User: How does this starting nanobody sit on its target, a thioredoxin family protein from Burkholderiaceae?

Nanobody: QLQLVESGGGLVQAGGSMRLSCAASGTGTIGSMGWHRQAPGKQRELVAKIYNDNTYYDDSVKGRFTISRDNTKNTVYLQMNSLKVEDTAVYYCAARLRAEPGKKYWGQGTQVTVSS

Target: MRSNYLSATDETFEDIVLKSDVPVLLDFWAPWCSPCLALGRVLDVLLPDYEGKVVLVKVNSDQNPKLCEKHKVRGIPRLSLYRNGTEVELIEERTQGRLERFFDERFG

Backbone model:
Amino acid sequence: MRSNYLSATDETFEDIVLKSDVPVLLDFWAPWCSPCLALGRVLDVLLPDYEGKVVLVKVNSDQNPKLCEKHKVRGIPRLSLYRNGTEVELIEERTQGRLERFFDERFG
Amino acid sequence: QLQLVESGGGLVQAGGSMRLSCAASGTGTIGSMGWHRQAPGKQRELVAKIYNDNTYYDDSVKGRFTISRDNTKNTVYLQMNSLKVEDTAVYYCAARLRAEPGKKYWGQGTQVTVSS
């Protein structure tokens, strides 16, 4: 009943995200970040409805400074959509209903 | 294919209770089920959702509404307590099939009117 996600690091990002055949939902977070944890709970409820259409990949911001610099991470949570190795959208939605609408428009 | 039939709406006084039901029929394994509502002049918004044993509630209904599901009947319920005039809306059942990720099926809606 736990959410399924992959973790990416500075060393594994290319294989996990850039070479993914499935769109990637990229989530920069940290364990001390209460809004990041709240977003995680929203995604846990939401993403089973999109199984096979998108994969969640999380990056711990404290442990992956090269990825944070590359993505110009200035605050967390930072959520974005990758397609075919390219970051195509920054996702500002945070609530269940807004994220559900966002994903239905892209994956429905 | 999935068909959803809502029941249980109507008129109720503020402070009262009402239970909505939504029966799903069709082929395939049902994934998530939930309730949305649309008040006059507003967008349809998610009220509550259930998948497996996990539930979600909009902040405006937490503590007053309870979603539950009878998997043997493919039926989802919304128990609405301590109703407020602001809860007045058309309530829509929604459900998804596991084999069709991203696709959502809708019922026709049931009116809930809360009078002061």

Model: It lies against a largely helical, acidic surface. All structures and outcomes here are computed, reflecting how a structure prediction model rates each interface, not measurements. Numbering runs sequentially along each chain, without an antibody scheme, and residues are the nanobody's unless marked as the target's.

Lys49 in CDR2 forms salt bridges with target Asp49 and Glu100. In CDR3, Lys104 pairs with target Glu100 and Asp104, while Arg96 reaches all three acids and hydrogen-bonds to target Tyr50. Ser32 in CDR1 and the Gly102 backbone hydrogen-bond to target Asp49. Around them, Tyr51 rests on target Pro48, Tyr56 on target Gln96, and Pro101 on target Tyr50 and Lys53. Framework Arg44 adds a backbone hydrogen bond with target Arg101.

User: What does Asn52→Glu do?

Model: The modelled interaction gets stronger, and this mutant becomes the reference, the design that new mutations are made on and compared with. Neither residue at this CDR2 position touches the target consistently, so contacts don't explain the gain.

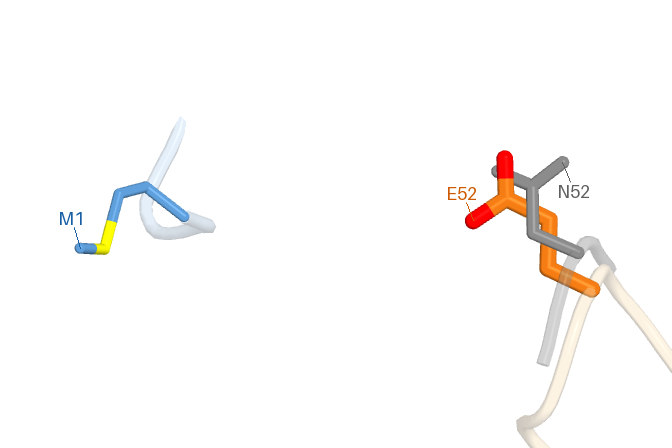
Asn52→Glu near target Met1, with the old side chain gray, the new one orange and the target blue. Here and below, any dashes link polar atoms that lie close in one sampled model; a bond that most other predictions lack is treated as absent in the text.

User: And Ser32→Lys?

Model: That makes the modelled interaction much weaker. Serine hydrogen-bonds to target Asp49, and although lysine could in principle pair with that acid, the mutant has no reliable pose. It may be too long for the space.

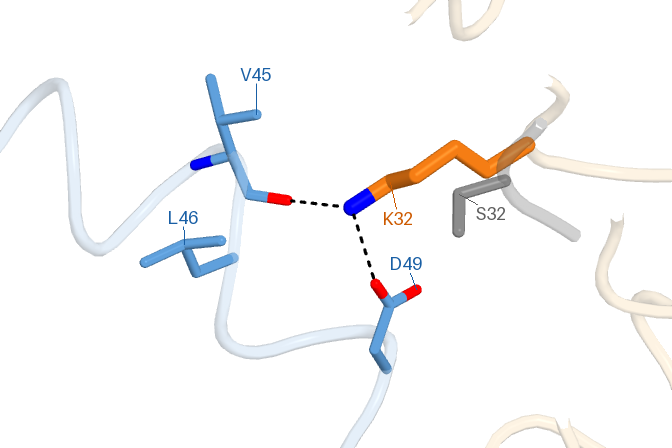
Ser32→Lys with target Val45, Leu46 and Asp49.

User: What about Ser32→Glu?

Model: The predicted interaction is again much weaker, and the nanobody's placement is uncertain. Replacing serine's hydroxyl with a larger, negative group probably both crowds and repels target Asp49.

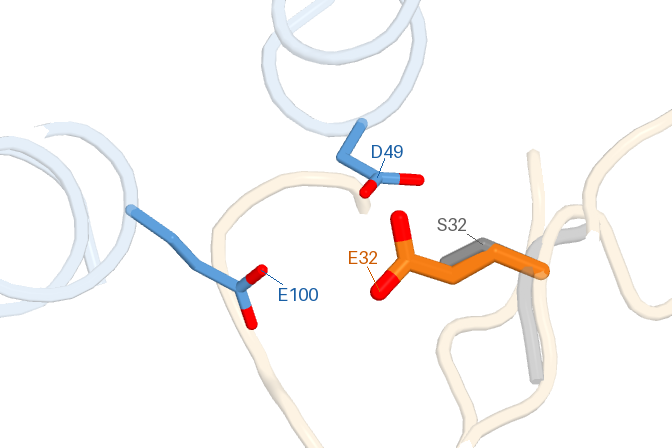
Ser32→Glu laid onto the reference pose, with target Asp49 and Glu100.

User: How does Tyr56→Thr fare?

Model: It strengthens the modelled interaction and joins Glu52 in the reference. Tyrosine leans on target Gln96, whereas threonine fits against both target Val45 and Gln96. In the framework, His36 gains a hydrogen bond to target Glu100, and Leu46 gains contact with that residue and a backbone hydrogen bond with target Gln96. Arg96 loses its bond to target Tyr50, and Pro101 a contact with target Glu51. Removing the bulky ring may let the framework settle closer.

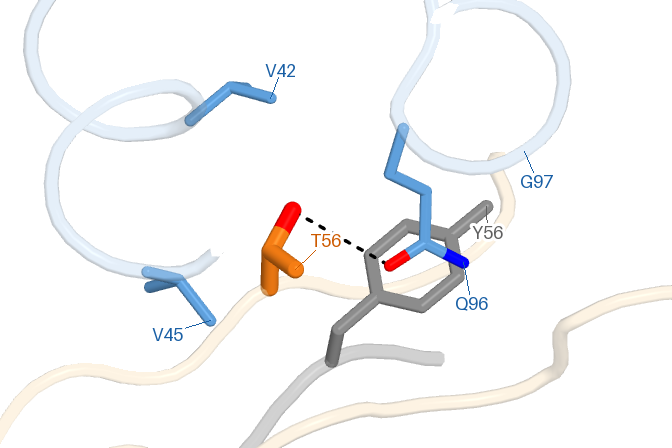
Tyr56→Thr with target Val42, Val45, Gln96 and Gly97.

User: What happens with Pro101→Asp?

Model: The modelled interaction gets much weaker. Proline nestles against target Tyr50 and Lys53, with a backbone hydrogen bond to the latter. Aspartate only grazes that lysine, and neighbouring Gly102 loses its bond to target Asp49. Proline's rigid ring plausibly holds this stretch of CDR3 in shape.

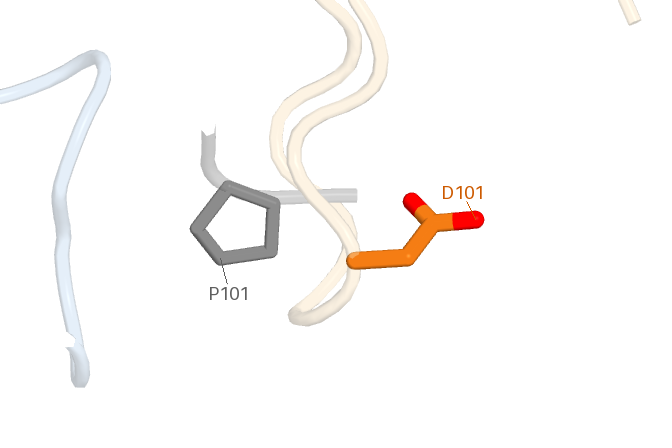
Pro101→Asp, with the reference nanobody laid onto the mutant's pose.

User: And Glu52→Asp?

Model: Predicted strength is essentially unchanged, so Glu52 stays. In the current reference, glutamate touches target Met1. The shorter aspartate has no lasting contact, which suggests that this touch matters little.

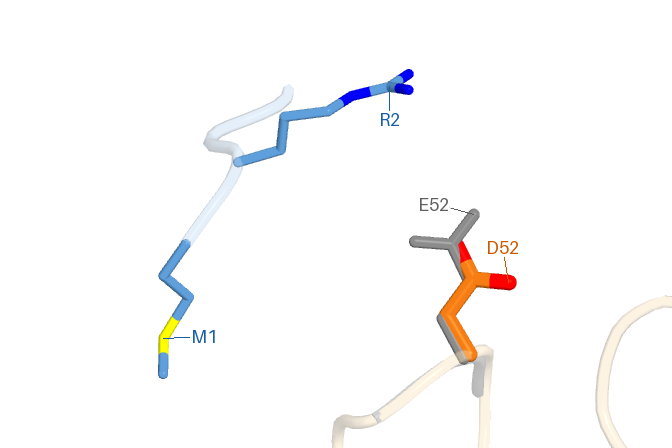
Glu52→Asp with target Met1 and Arg2.

User: What does Ser32→Thr do?

Model: It weakens the modelled interaction greatly. Threonine keeps the hydrogen bond to target Asp49 and also presses against that residue. However, the Arg96 salt bridge to target Glu100 disappears, as do the backbone bonds from Pro101 and Gly102 to target Lys53 and Asp49. One extra methyl group seems enough to unsettle CDR3.

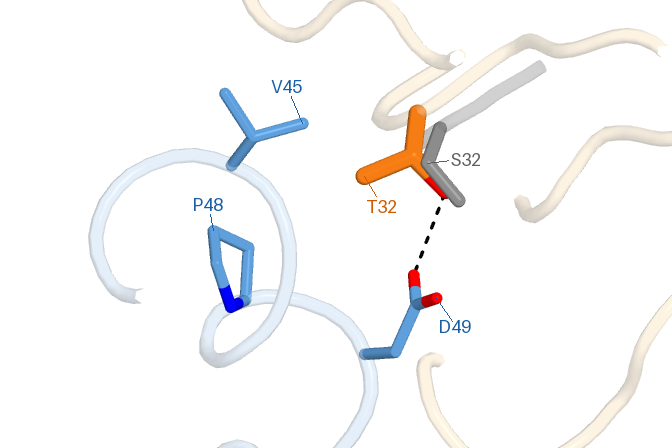
Ser32→Thr with target Val45, Pro48 and Asp49.

User: How about Glu52→Pro?

Model: The interaction is predicted to be far weaker. Glutamate reaches target Met1, while the proline mutant cannot be placed reliably. Since aspartate loses that contact harmlessly, the likelier cause is proline's restricted backbone distorting CDR2.

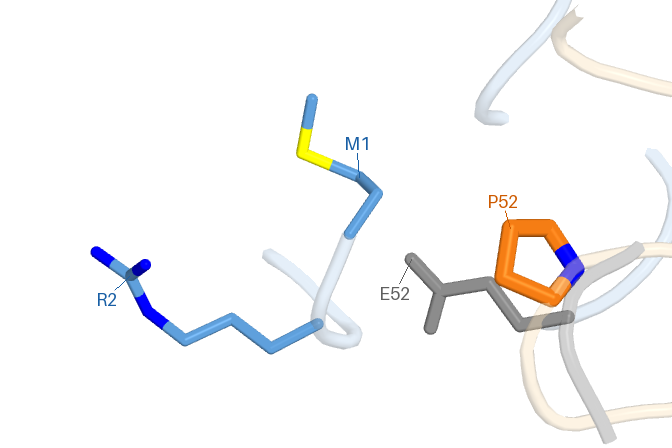
Glu52→Pro laid onto the reference pose, with target Met1 and Arg2.

User: And Ser32→Gly?

Model: A much weaker modelled interaction results. Glycine bonds to target Asp49 through the backbone, but Leu46 loses contact with target Gly97, and Tyr51 with target Val45. Serine's small hydroxyl may position the nanobody in a way a backbone bond cannot.

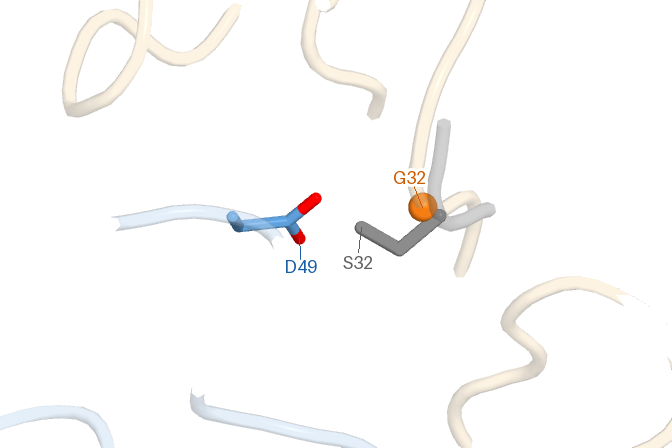
Ser32→Gly with target Asp49.

User: What comes of Asp58→Thr?

Model: The modelled interaction becomes far weaker. This CDR2 aspartate only brushes target Gln96, and threonine has no steady partner, so direct contacts explain little. His36 and Leu46 both let go of target Glu100, and Pro101 loses its bond to target Lys53, suggesting that Asp58 supports the pose indirectly.

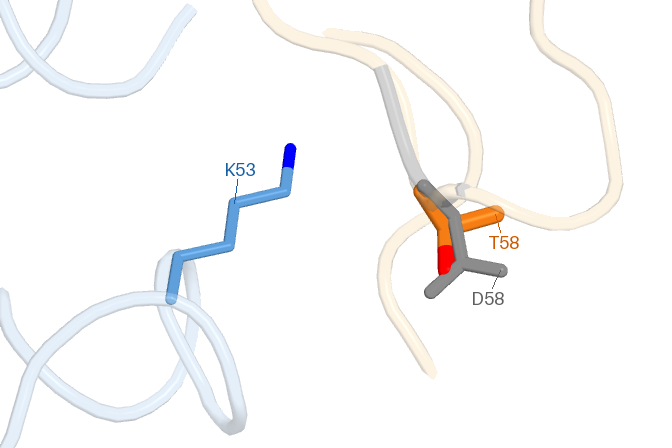
Asp58→Thr with target Lys53, the reference nanobody laid onto the mutant's pose.

User: What about Gly102→Ala?

Model: It leaves the predicted interaction much weaker. Glycine bonds backbone to backbone with target Asp49, and with alanine no dependable pose emerges. That close approach may leave no room for a methyl group, or require backbone angles that favor glycine.

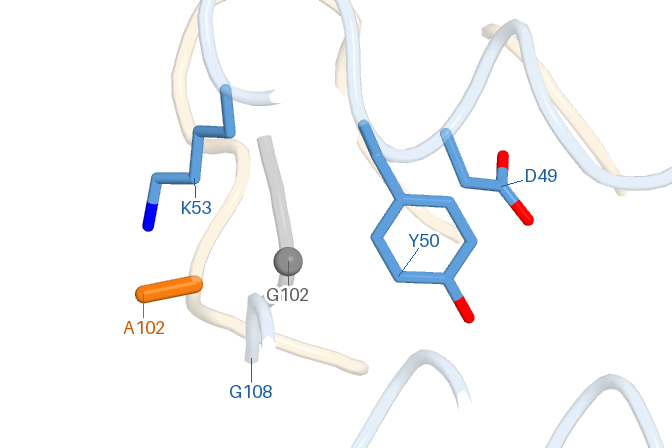
Gly102→Ala laid onto the reference pose, with target Asp49, Tyr50, Lys53 and Gly108.

User: And Thr56→Ala?

Model: The modelled interaction gets weaker. Alanine still touches target Val45 and Gln96, even adding a backbone hydrogen bond to the latter. Yet Leu46 and Tyr57 lose their backbone bonds to that glutamine, and Tyr51 leaves target Val45. Threonine's intermediate size appears to fit better than either alanine or tyrosine.

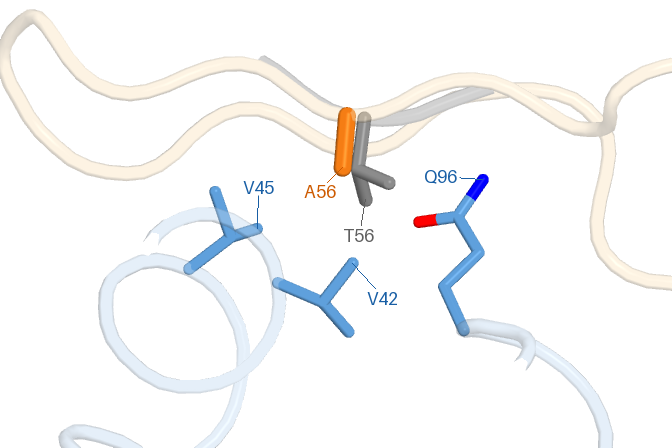
Thr56→Ala with target Val42, Val45 and Gln96.

User: How does Gly31→Phe turn out?

Model: Much weaker, in the prediction. This CDR1 glycine makes no consistent target contact, but the mutant lacks a trustworthy pose. A large ring might disturb the loop next to Ser32.

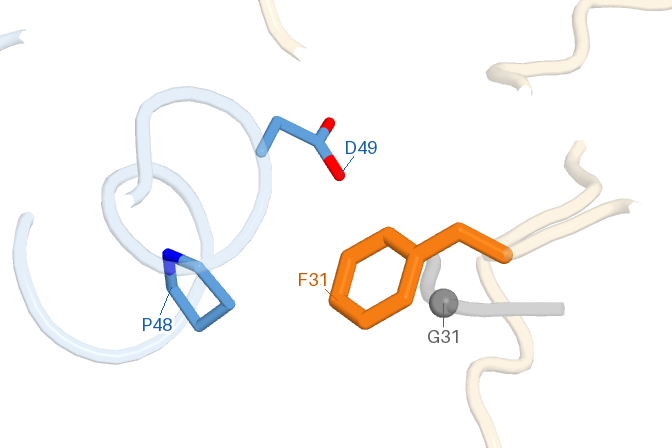
Gly31→Phe with target Pro48 and Asp49.

User: What does Gly102→Asn do?

Model: The modelled interaction weakens sharply. The backbone bond to target Asp49 gives way to glancing contacts with target Lys53, Phe107 and Gly108. Arg96 also loses its salt bridge to target Glu100, and Pro101 its bond to target Lys53, as though the added side chain displaces the loop.

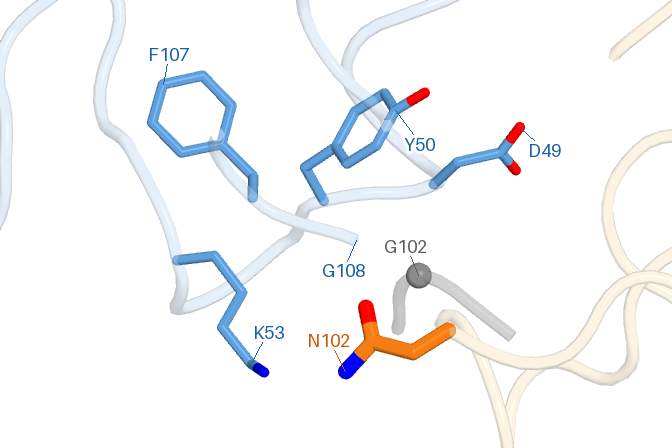
Gly102→Asn with target Asp49, Tyr50, Lys53, Phe107 and Gly108.

User: And Tyr57→Glu?

Model: The modelled interaction holds about level, and the reference keeps Tyr57. Both residues make a backbone hydrogen bond with target Gln96, which may be why this CDR2 position accepts such different side chains. Pro101 loses its bond to target Lys53 at no evident cost.

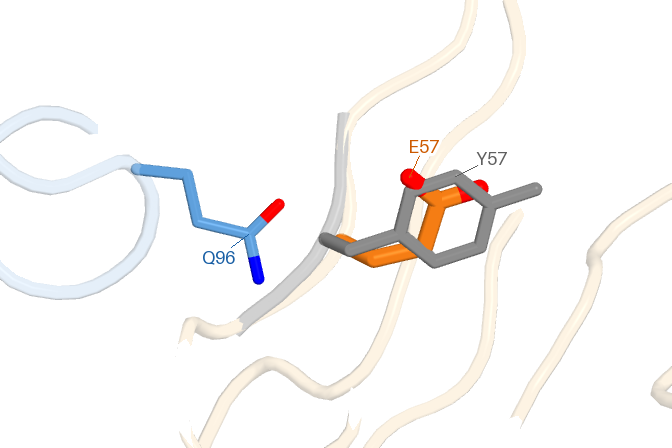
Tyr57→Glu with target Gln96.

User: What happens with Lys49→His?

Model: The predicted interaction gets far weaker. Lysine lies along target Val45 and Leu46, and its charged tip bridges target Asp49 and Glu100. Histidine, shorter and mostly neutral, offers only a hydrogen bond to target Asp49. The pose shifts, with framework Leu46 and Val47 losing their backbone bonds to target Gln96, and Leu46 leaving target Glu100. Both reach and charge appear important.

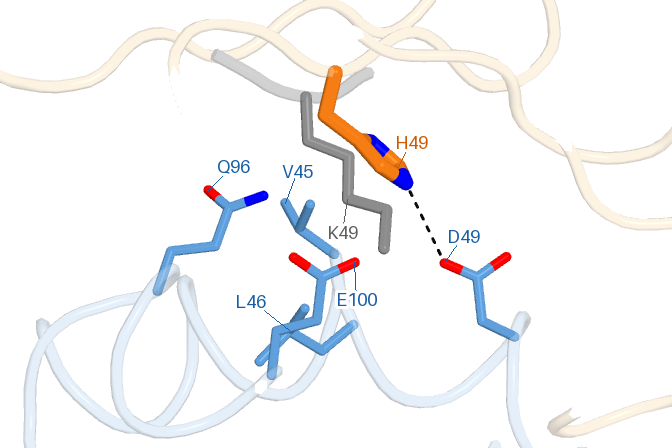
Lys49→His with target Val45, Leu46, Asp49, Gln96 and Glu100.

User: How about Gly102→Tyr?

Model: The modelled interaction is much weaker. Where glycine bonds to the target Asp49 backbone, tyrosine yields no convincing pose. As with alanine and asparagine, having a side chain at all seems to be the problem.

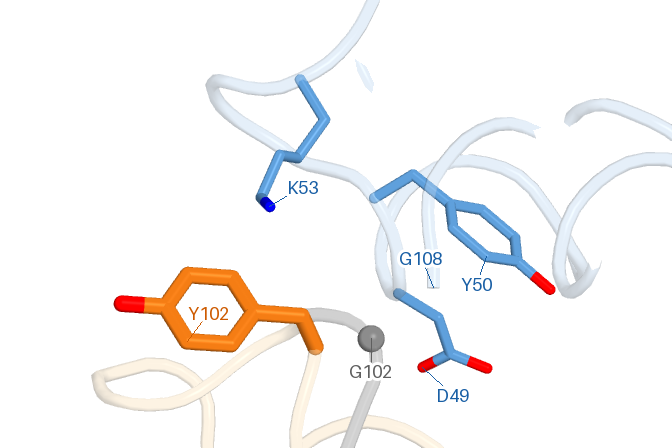
Gly102→Tyr with target Asp49, Tyr50, Lys53 and Gly108.

User: And Asn54→Leu?

Model: The modelled interaction gets much stronger, making this mutant the reference. In CDR2, asparagine only skims target Asp44 and Val45, whereas leucine sits against target Asp44. Its nonpolar side chain may cover that residue's carbon atoms more snugly. Tyr57 and Pro101 lose their backbone bonds to target Gln96 and Lys53, so contacts only partly explain so large a gain.

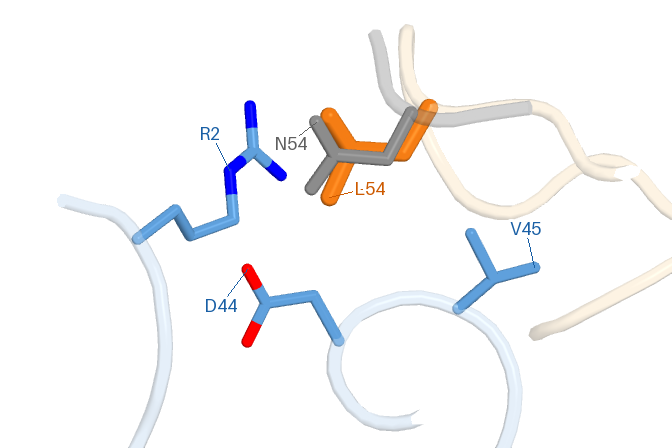
Asn54→Leu with target Arg2, Asp44 and Val45.

User: What does Glu52→Tyr do?

Model: It weakens the modelled interaction, so Glu52 remains. Glutamate has no stable contact in this reference, while tyrosine rests on target Met1. With glutamate and aspartate faring best here, negative charge may matter more than touching the target.

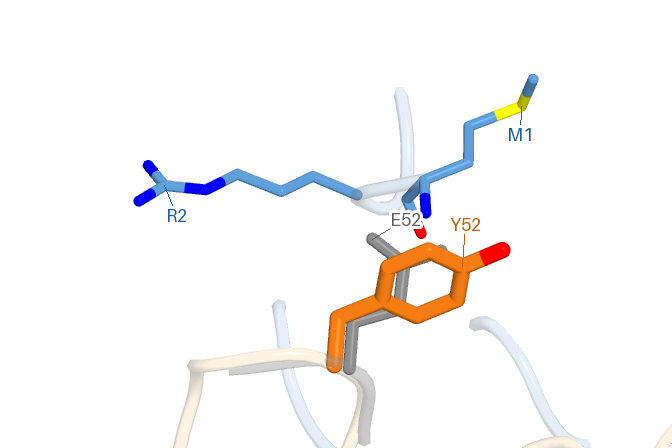
Glu52→Tyr with target Met1 and Arg2.

User: Which design ranks highest overall?

Model: The one carrying Asn52→Glu + Asn54→Leu + Tyr56→Thr. Its modelled interaction is much stronger than the starting design's, and its interface is confidently predicted.

Its sequence is: QLQLVESGGGLVQAGGSMRLSCAASGTGTIGSMGWHRQAPGKQRELVAKIYEDLTTYDDSVKGRFTISRDNTKNTVYLQMNSLKVEDTAVYYCAARLRAEPGKKYWGQGTQVTVSS

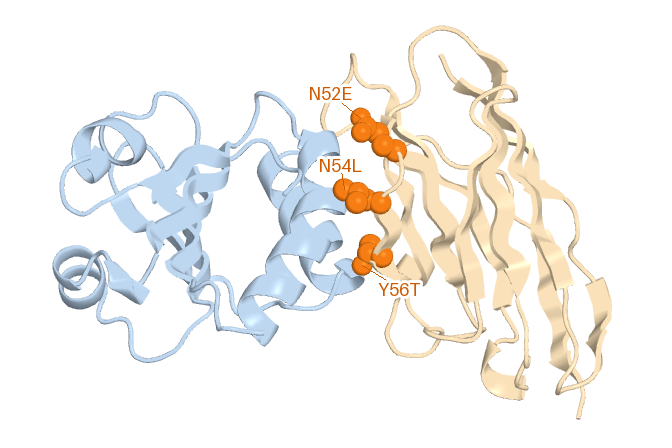
The whole complex, with the target pale blue, the nanobody pale orange and the side chains of Glu52, Leu54 and Thr56 as orange spheres.

User: So what does this target want from a binder?

Model: The predictions favor long, positive side chains facing target Asp49, Glu100 and Asp104. Lys49, Arg96 and Lys104 supply them, though only Lys49 is probed by mutation here. Around target Asp49 they favor a precise fit, with a small hydroxyl from Ser32, bare backbone at Gly102, and Pro101 alongside.

In CDR2, the preference is for nonpolar leucine at 54 against target Asp44, compact threonine at 56 against target Val45 and Gln96, and an acid at 52. Tyr51 covers target Val45 and Pro48, while framework His36, Arg44 and Leu46 engage the target's helical stretch from Gln96 to Arg101.

The predictions argue against adding side chains at Gly31 or Gly102, resizing Ser32, putting proline or tyrosine at 52, and shrinking Thr56 to alanine. Lys49, Asp58 and Pro101 also look best kept. Even a residue with little direct contact can matter greatly to the modelled interaction.